# A nanobody against the strands and loops of a flavodoxin-like protein

The chemical problem at this site was to cover exposed aromatic and aliphatic side chains while accommodating the charged and polar groups scattered among them. The target was a flavodoxin-like domain-containing protein from Actinomycetes, possibly a single domain of it, and the site spanned several strands and the adjoining loops. All structures and binding effects here were computed rather than measured, and they may be mistaken.

Target sequence: MTVHLTYGTATHTGSELAQLITERTGITFNSHDSYYRGKYEAADIPAGRVEIQPNTIPSDDGHDDLYTPNHPDIRTLLLISTSDPNRDLTTQLGSIDGLHPLTERAT

Starting nanobody: QVQLVESGGGLVQAGGSLRLSCAASGFTSPIKIMAWYRQAPGKEREWVAAIKLRRGTTKYADSVKGRFTISRDNAKNTVYLQMNSLKPEDTAVYYCYVLSEHIYWGQGTQVTVSA

Predicted complex (target, then binder):
Amino acid sequence: MTVHLTYGTATHTGSELAQLITERTGITFNSHDSYYRGKYEAADIPAGRVEIQPNTIPSDDGHDDLYTPNHPDIRTLLLISTSDPNRDLTTQLGSIDGLHPLTERAT
Amino acid sequence: QVQLVESGGGLVQAGGSLRLSCAASGFTSPIKIMAWYRQAPGKEREWVAAIKLRRGTTKYADSVKGRFTISRDNAKNTVYLQMNSLKPEDTAVYYCYVLSEHIYWGQGTQVTVSA
Repeated sequence: MTVHLTYGTATHTGSELAQLITERTGITFNSHDSYYRGKYEAADIPAGRVEIQPNTIPSDDGHDDLYTPNHPDIRTLLLISTSDPNRDLTTQLGSIDGLHPLTERAT
Repeated sequence: QVQLVESGGGLVQAGGSLRLSCAASGFTSPIKIMAWYRQAPGKEREWVAAIKLRRGTTKYADSVKGRFTISRDNAKNTVYLQMNSLKPEDTAVYYCYVLSEHIYWGQGTQVTVSA
């Protein structure tokens, strides 16, 4: 079973959030680019994967959409996929001002 | 409930072809984007191709343009990755990615290209 956690921030850029998370957790991100995600940060962790990306889906038809349309004020998303959700990571994330939990899903 | 089922991986000689499938089921919200990523051992997971399902618009990473084709079944939430002219550098686990109400990853299918 994989748990998919989404956090969001209205105040931090992706690079700022990556730095804050690195400072709190020691997670080291690498920069990537893909067409519908734009520039994003990603890290493999023992139980899963952590990614930081914009909330905006770049449009090729002149109309930008949001990854989380229910949260239109959110600029940056933090996405966690893990087989072993634990309280250490969640507690460390809770120390970051302006970062809020949004959703949790399981597959 | 929600399921992503990847298939079509395997062992193939350089210059050969494979076709990957990703069947998405159990979704109650519209699927907006389906994509393929790949990850070789010890390397970062990288984007390969994507299709925006509303209009069928396709996009590709530079490393696969002209060799790989992403397509969809018009009636189903299934996408394919046709991989032609395969190279040893294409060896990786290939992951399906789905954007709907949330972002979902498949479990991956292994592609191995021998010299």

Numbering is sequential along each chain and follows no antibody scheme. Target residues are labelled as such, and all others belong to the nanobody.

In the starting model, CDR1, CDR2 and framework Trp47 gathered around the target's Tyr35 and Tyr36. CDR3 reached from the target's Ile57 and Tyr67 across to the strand bearing its Thr103 and Arg105. Each trial was made on the working design, the best so far, and compared with it.

## CDR1 and CDR2 around target Tyr36

Trial 1 made Ile33Val in CDR1, and predicted affinity fell. Ile33 had rested against target Tyr36, whereas the valine variant could not be placed reliably on the target. Valine is only one carbon shorter, which suggested that this contact depended on the full reach of isoleucine.

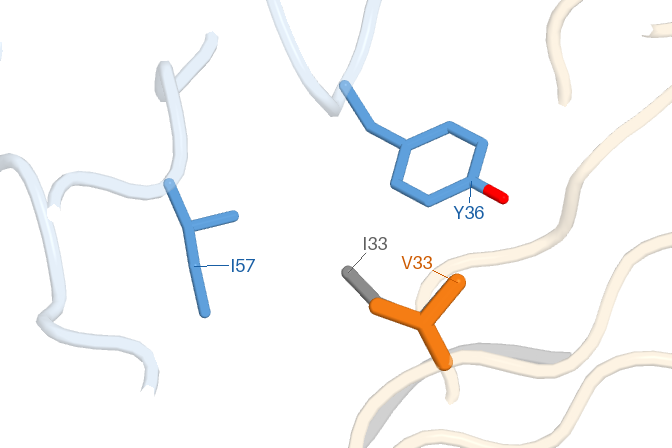
Ile33Val beside target Tyr36 and Ile57, with the old side chain gray, the new one orange and target residues blue, as in the other close-ups. The close-ups each come from a single predicted structure, whose polar contacts are dashed; the discussion ignores those that don't recur across predictions.

With Ala50Met in CDR2, trial 2 was predicted to bind worse. The alanine methyl had lain against target Tyr36, and the methionine variant yielded no dependable complex. There was probably too little room beside the ring for a long side chain.

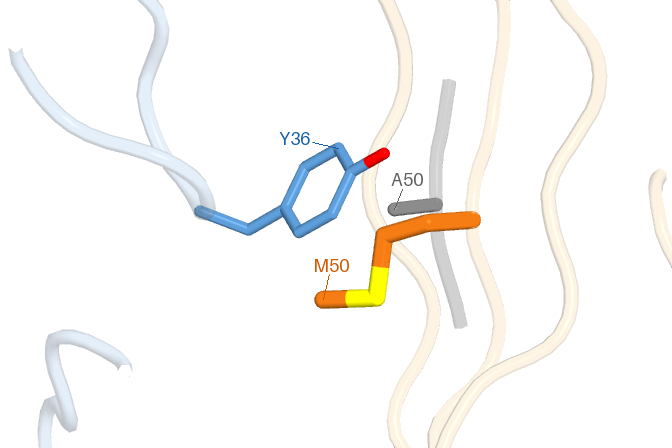
Ala50Met next to target Tyr36.

Lys52Trp, the CDR2 edit of trial 3, was predicted to bind more weakly. Tryptophan lay against target Tyr36 just as lysine had. Framework Tyr37 even gained packing and a hydrogen bond with that ring, and Val2 reached target Thr107. These contacts did not explain the decline, and the starting sequence remained the working design.

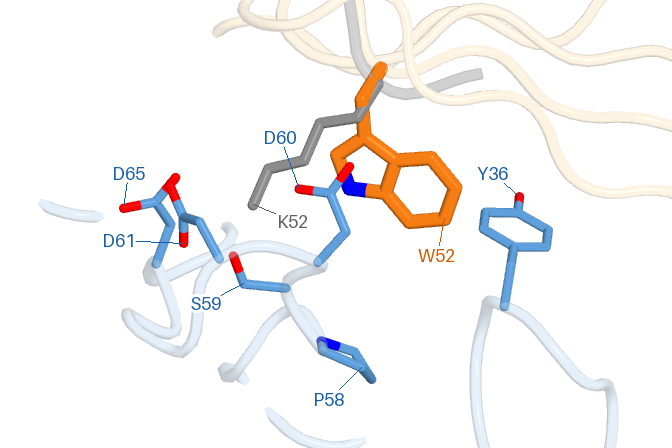
Lys52Trp with target Tyr36, Pro58, Ser59, Asp60, Asp61 and Asp65.

## CDR3 and its neighbouring loops

Trial 4 introduced Leu99Gln in CDR3, and predicted affinity rose sharply. Leucine had touched the target's Ile57 and Tyr67. Glutamine kept the Tyr67 contact and added a hydrogen bond to target Gln53, so a neutral amide seemed to suit this partly polar spot.

CDR1 also settled differently, with Lys32 meeting target Ile57 and Ile33 meeting target Tyr67, while Ile103 left that tyrosine and His102 left target Arg105. The gain may have owed as much to this rearrangement as to the new bond. Gln99 was carried forward.

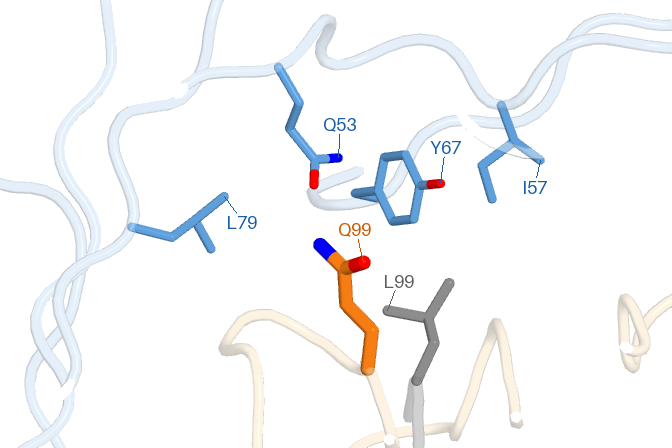
Leu99Gln among target Gln53, Ile57, Tyr67 and Leu79.

Trial 5 combined Lys32Ser, Glu101Val and Tyr104Val and was, by the model, far less likely to bind. Lys32 had leaned on target Ile57, formed a salt bridge with target Asp65 and hydrogen-bonded to the backbone of target Leu66. In CDR3, Glu101 had touched the target's Thr103 and bonded through its backbone to the target's Thr6, while Tyr104 had covered the target's His4 and Thr107. No trustworthy complex emerged, and the loss could not be assigned to any one edit.

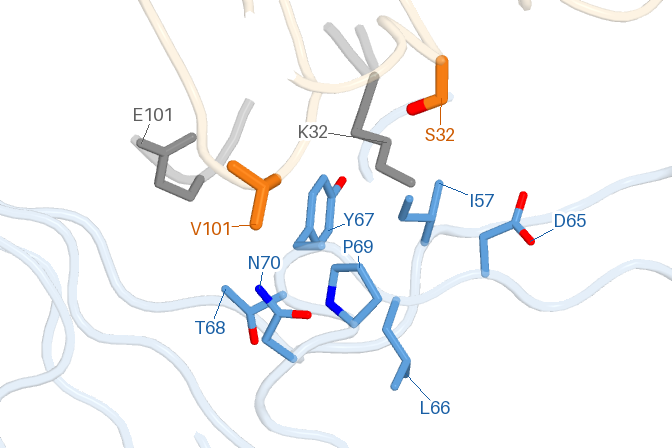
Glu101Val and Lys32Ser, with target Ile57, Asp65, Leu66 and Tyr67 among the residues drawn.

Arg54Ala, Lys59Tyr and Ile103Thr came together in trial 6, where predicted affinity fell. In CDR2, Arg54 had only grazed the target loop around Asp65, and alanine made no lasting contact. Tyr59 still lay on the target's Tyr35 and Tyr36, but offered target Asp60 a hydrogen bond where lysine had made a salt bridge.

Threonine at 103 kept the contacts with the target's His4 and Leu79 but lost those with its Glu51 and Ser81. Lys32 also lost its salt bridge. Weaker charge pairing and thinner packing were both plausible causes.

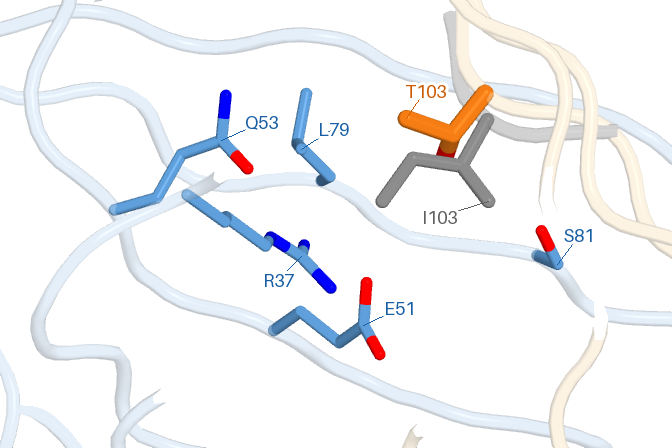
Ile103Thr near target Arg37, Glu51, Gln53, Leu79 and Ser81.

In trial 7, the CDR3 edit His102Phe was predicted to bind much more weakly. Histidine had nestled between two target strands, touching His4, Leu5, Thr6, Thr103 and Glu104 and hydrogen-bonding to both threonines. Phenylalanine, which has no polar ring atoms, met only the target's Thr103 and Arg105. Lys32 lost its salt bridge and Ile33 left target Tyr67, so in this background the edit appeared to unsettle CDR1 as well.

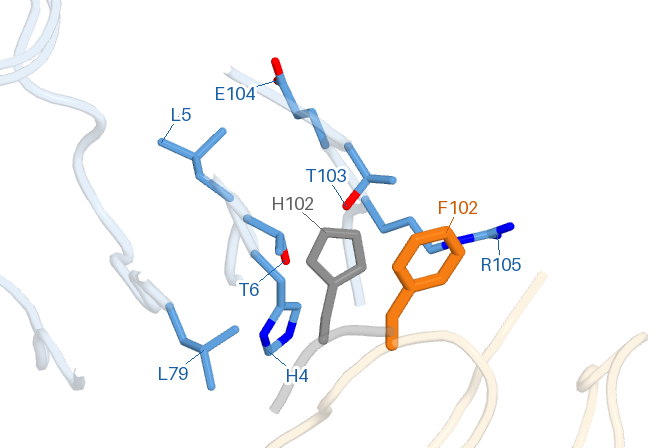
His102Phe against target His4, Leu5, Thr6, Thr103, Glu104 and Arg105.

Predicted affinity fell steeply with Ile103Lys in trial 8. Isoleucine had sat against the target's Glu51 and Leu79, with its backbone bonded to the target's His4 and Ser81. Lysine might have been expected to pair with the glutamate, yet no reliable binding mode was found. Burying a charge beside the leucine probably cost more than such a pair could repay.

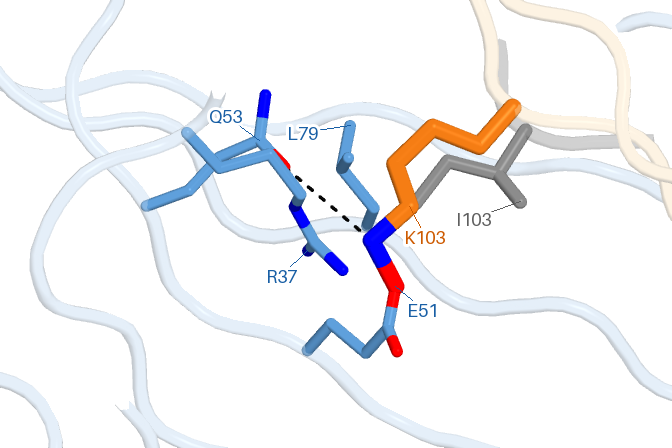
Ile103Lys with target Arg37, Glu51, Gln53 and Leu79.

## The loop around target Asp65 and the adjoining strands

Trial 9 tested Lys32Leu and was predicted to bind far worse, with no convincing placement on the target. Leucine could in principle have replaced the lysine's contact with target Ile57, but not its bonds to target Asp65 and the backbone of target Leu66. The position seemed to need the charged tip as well as the hydrocarbon stem.

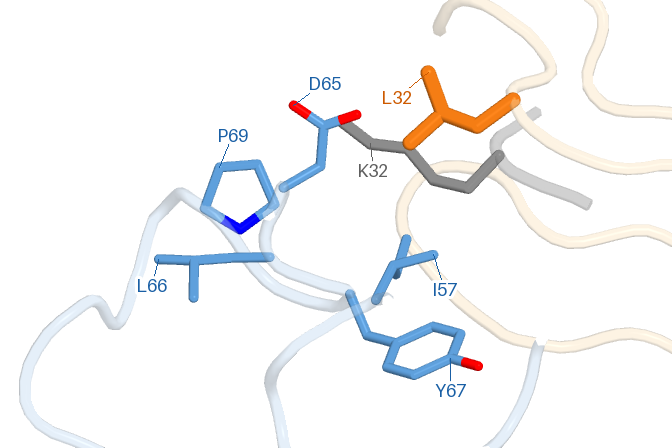
Lys32Leu facing target Ile57, Asp65, Leu66, Tyr67 and Pro69.

Tyr104Asp left predicted affinity about the same in trial 10. The tyrosine's packing on the target's His4 and Thr107 gave way to a hydrogen bond with that histidine and a salt bridge with target Arg105. Nearby, His102 lost its bond to target Thr103. The polar gains apparently balanced the losses, and tyrosine was retained.

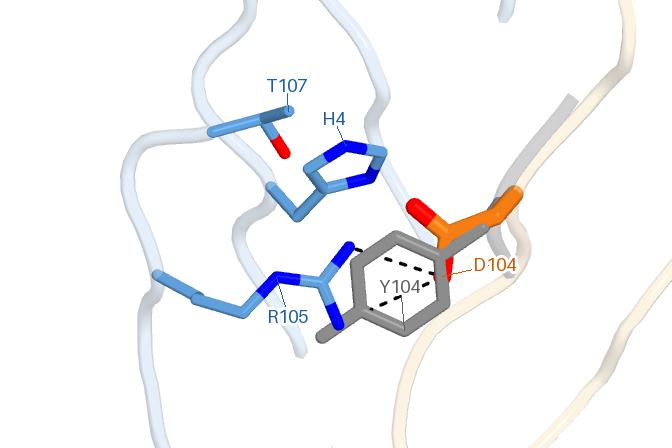
Tyr104Asp with target His4, Arg105 and Thr107.

The model made trial 11, with Arg54Glu, Gln99Asp and His102Leu, much less likely to bind. It gave no credible complex to inspect. The edits put a negative charge near the target's acidic Asp64 and Asp65, put another where Gln99 had met the target's Gln53 and Tyr67, and removed the hydrogen-bonding ring of His102. Any of these could have contributed.

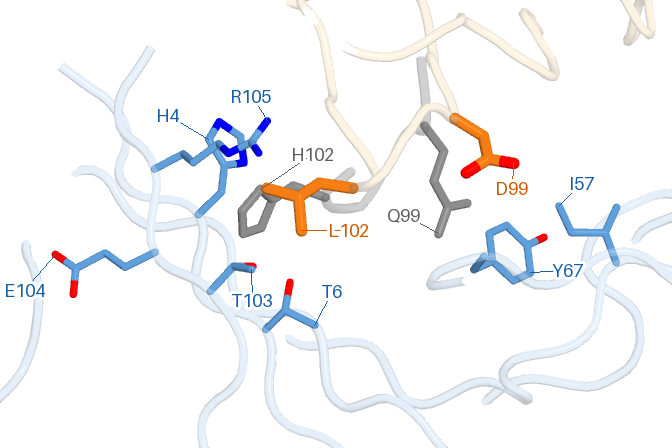
His102Leu and Gln99Asp, with target His4, Thr6, Ile57, Tyr67, Thr103, Glu104 and Arg105.

Trial 12 made Thr57Ser in CDR2 and was predicted to bind worse. Threonine had only brushed target Asp60, while serine hydrogen-bonded to target Tyr36 through both side chain and backbone. However, Lys52 lost contact with target Ile57, Arg55 with target Asp61, and framework Asp62 with target Tyr35. The new bonds may have come at the price of a shifted loop.

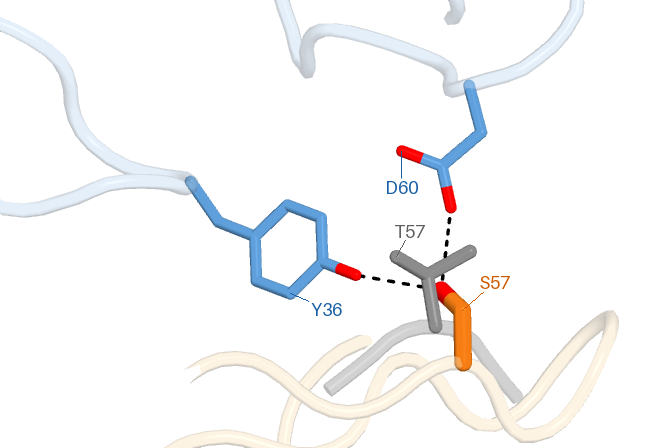
Thr57Ser with target Tyr36 and Asp60.

Ile33Phe followed in trial 13, and predicted affinity fell a long way. Isoleucine had bridged the target's Tyr36 and Tyr67, whereas phenylalanine met its Tyr36 and Arg37. Framework Tyr37 and Trp47 both lost interactions with target Tyr36. Together with the valine result, this suggested a closely fitted space that tolerated neither a shorter chain nor a bulky ring.

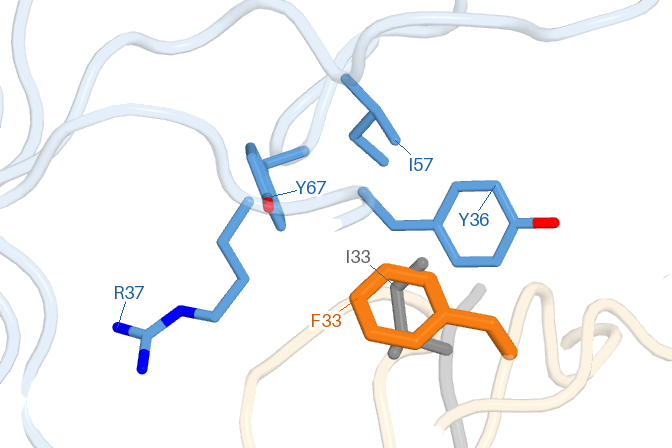
Ile33Phe among target Tyr36, Arg37, Ile57 and Tyr67.

## The strand face and its rim

With Ile103Met, trial 14 was predicted to bind more tightly. Methionine kept the backbone bond to target His4 and the packing on the target's Glu51 and Leu79, and extended to its Arg49, Val50 and Ile80. A flexible, uncharged chain seemed to follow this surface better than branched isoleucine, without the charge that lysine had brought.

Arg54 also gained a salt bridge with target Asp61. The bond between Gln99 and target Gln53 disappeared, so it was evidently not indispensable. Met103 joined Gln99 in the working design.

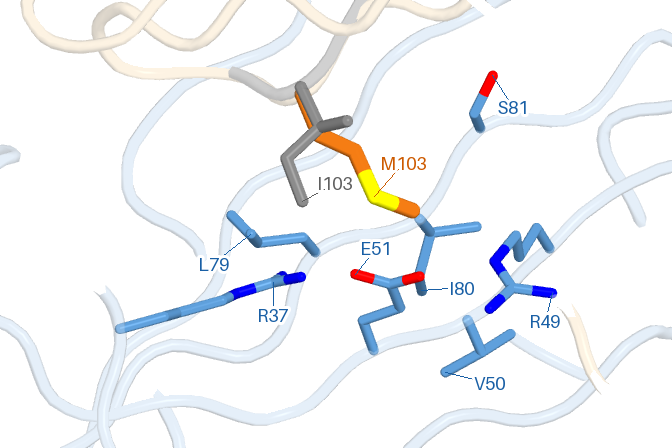
Ile103Met against target Arg49, Val50, Glu51, Leu79, Ile80 and Ser81.

Trial 15 brought together Ser29Asp, Arg54Lys and His102Phe, with essentially no change in predicted affinity. In CDR1, Ser29 had lacked a stable partner, and aspartate formed a salt bridge with target Arg105. Lysine at 54 gave up the arginine's bonds to target Asp61 and the backbone of target His63, and only skimmed target Asp65.

Phe102 lost the histidine's hydrogen bonds but lay against the target's His4, Thr103, Glu104 and Arg105, a broader seat than in trial 7. Gains and losses may have cancelled, and none of the edits was kept.

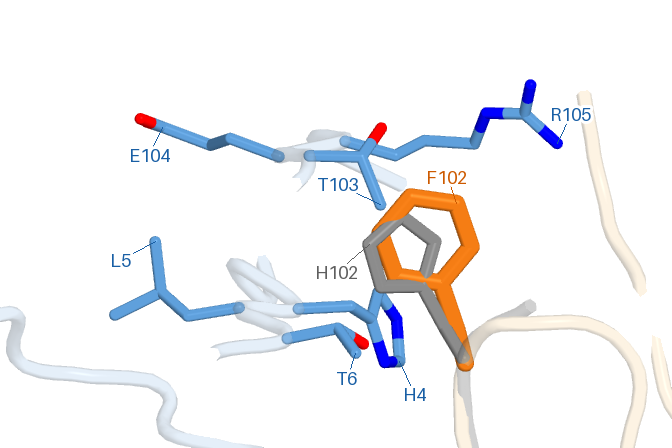
His102Phe beside target His4, Leu5, Thr6, Thr103, Glu104 and Arg105.

Tyr104Ser, in trial 16, was predicted to bind far more weakly. The tyrosine had still been covering the target's His4 and Thr107, and the serine variant had no well-defined docking. Since aspartate had been tolerated earlier, the likely problem was that serine supplied neither a ring for packing nor a charge for target Arg105.

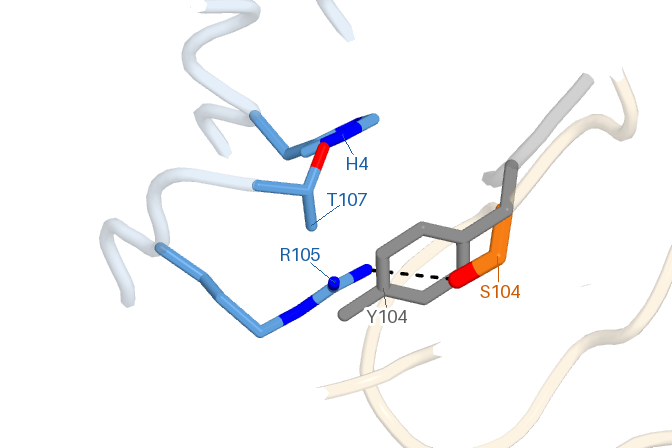
Tyr104Ser near target His4, Arg105 and Thr107.

Predicted affinity barely moved with Pro30Ser in trial 17. Neither side chain at this CDR1 position engaged the target consistently, which fitted the neutral result. Tyr37 gained packing on target Tyr36, while Lys32 lost its bond to the backbone of target Leu66. Proline stayed.

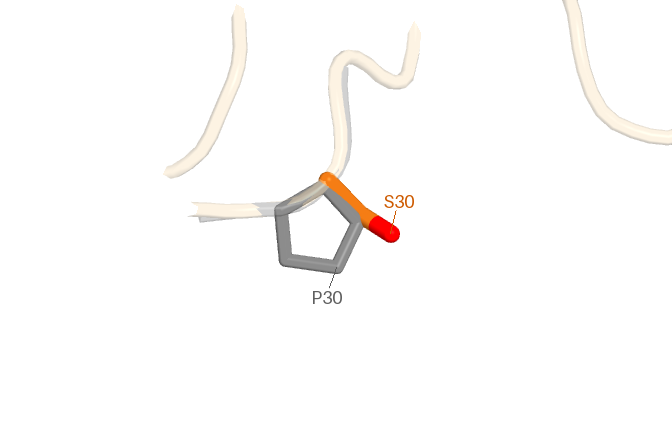
Pro30Ser, with no target residue near enough to be drawn.

Trial 18, His102Met, was predicted to bind about as well as the working design. Methionine gave up the hydrogen bonds to the target's Thr6 and Thr103 and lay against its His4, Thr103 and Arg105. With Met103 next door, nonpolar packing could apparently stand in for those bonds, but the edit was not carried forward.

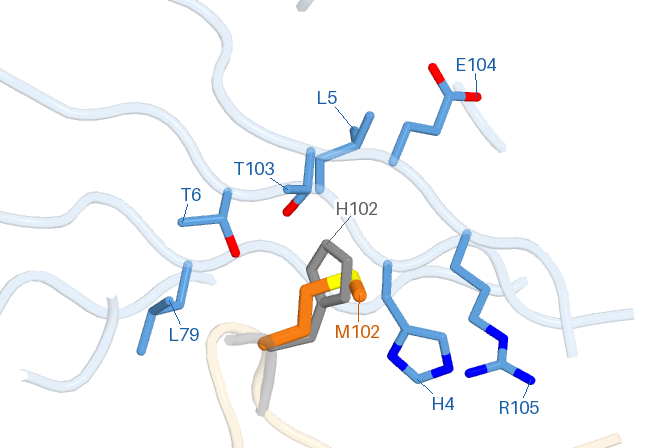
His102Met with target His4, Leu5, Thr6, Leu79, Thr103, Glu104 and Arg105.

Trial 19 combined Ser29Asp, Lys52Ile and His102Phe, and predicted affinity rose. Asp29 again paired with target Arg105, and Phe102 traded the histidine's hydrogen bonds for the same seat as in trial 15. Isoleucine at 52 kept the lysine's contact with target Tyr36 but not those with target Ile57 and the backbone of target Pro58. Arg55 gained a salt bridge to target Asp60 as Lys59 lost one.

This variant differed from trial 15 only in having Ile52 and retaining Arg54. Either or both could have explained the better result, and the shared edits were not isolated in this background. All three edits were kept.

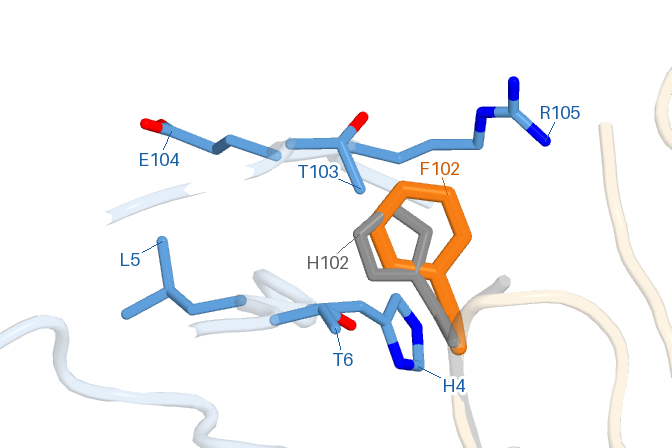
His102Phe with target His4, Leu5, Thr6, Thr103, Glu104 and Arg105.

## The assembled interface

The best design overall came from trial 19 and carried Ser29Asp, Lys52Ile, Leu99Gln, His102Phe and Ile103Met. It was predicted to bind far more tightly than the starting nanobody, with a confidently modelled interface.

Final nanobody: QVQLVESGGGLVQAGGSLRLSCAASGFTDPIKIMAWYRQAPGKEREWVAAIILRRGTTKYADSVKGRFTISRDNAKNTVYLQMNSLKPEDTAVYYCYVQSEFMYWGQGTQVTVSA

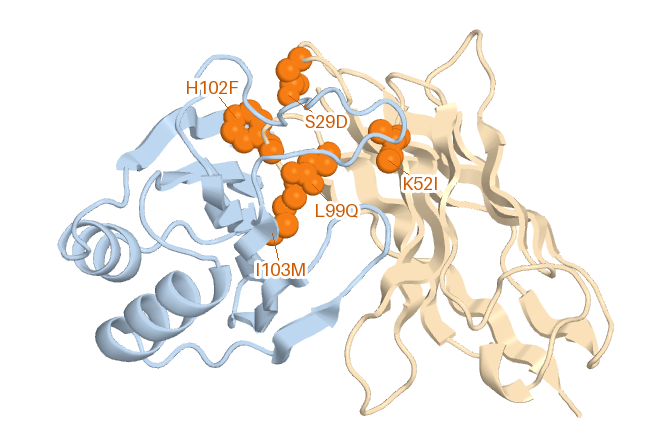
The whole final complex, with the target pale blue, the nanobody pale orange and the side chains that differ from the start shown as orange spheres.

Around the target's Tyr35, Tyr36 and Tyr67, the predictions favored a close fit built on Ile33, Trp47 and a small Ala50. Isoleucine at 52 was acceptable in combination, and Thr57 did better than serine. Extra bulk at 33, 50 or 52 was disfavored, as was shortening Ile33. Position 99 preferred the neutral amide of glutamine to leucine.

Along the target's acidic loop, the predictions favored positive side chains, most clearly Lys32 facing target Asp65. Arg54 and Arg55 paired with the target's Asp61, and Arg55 also with its Asp60, though neither arginine was tested alone.

On the strands, the predictions favored a long, flexible, uncharged methionine at 103 and strongly disfavored lysine. Position 102 accepted histidine or methionine beside Met103, but phenylalanine fared well only with both Met103 and Asp29, the latter paired with target Arg105. Position 104 needed a side chain that engaged the target, either tyrosine against its His4 or aspartate reaching its Arg105, and serine there was a choice to avoid.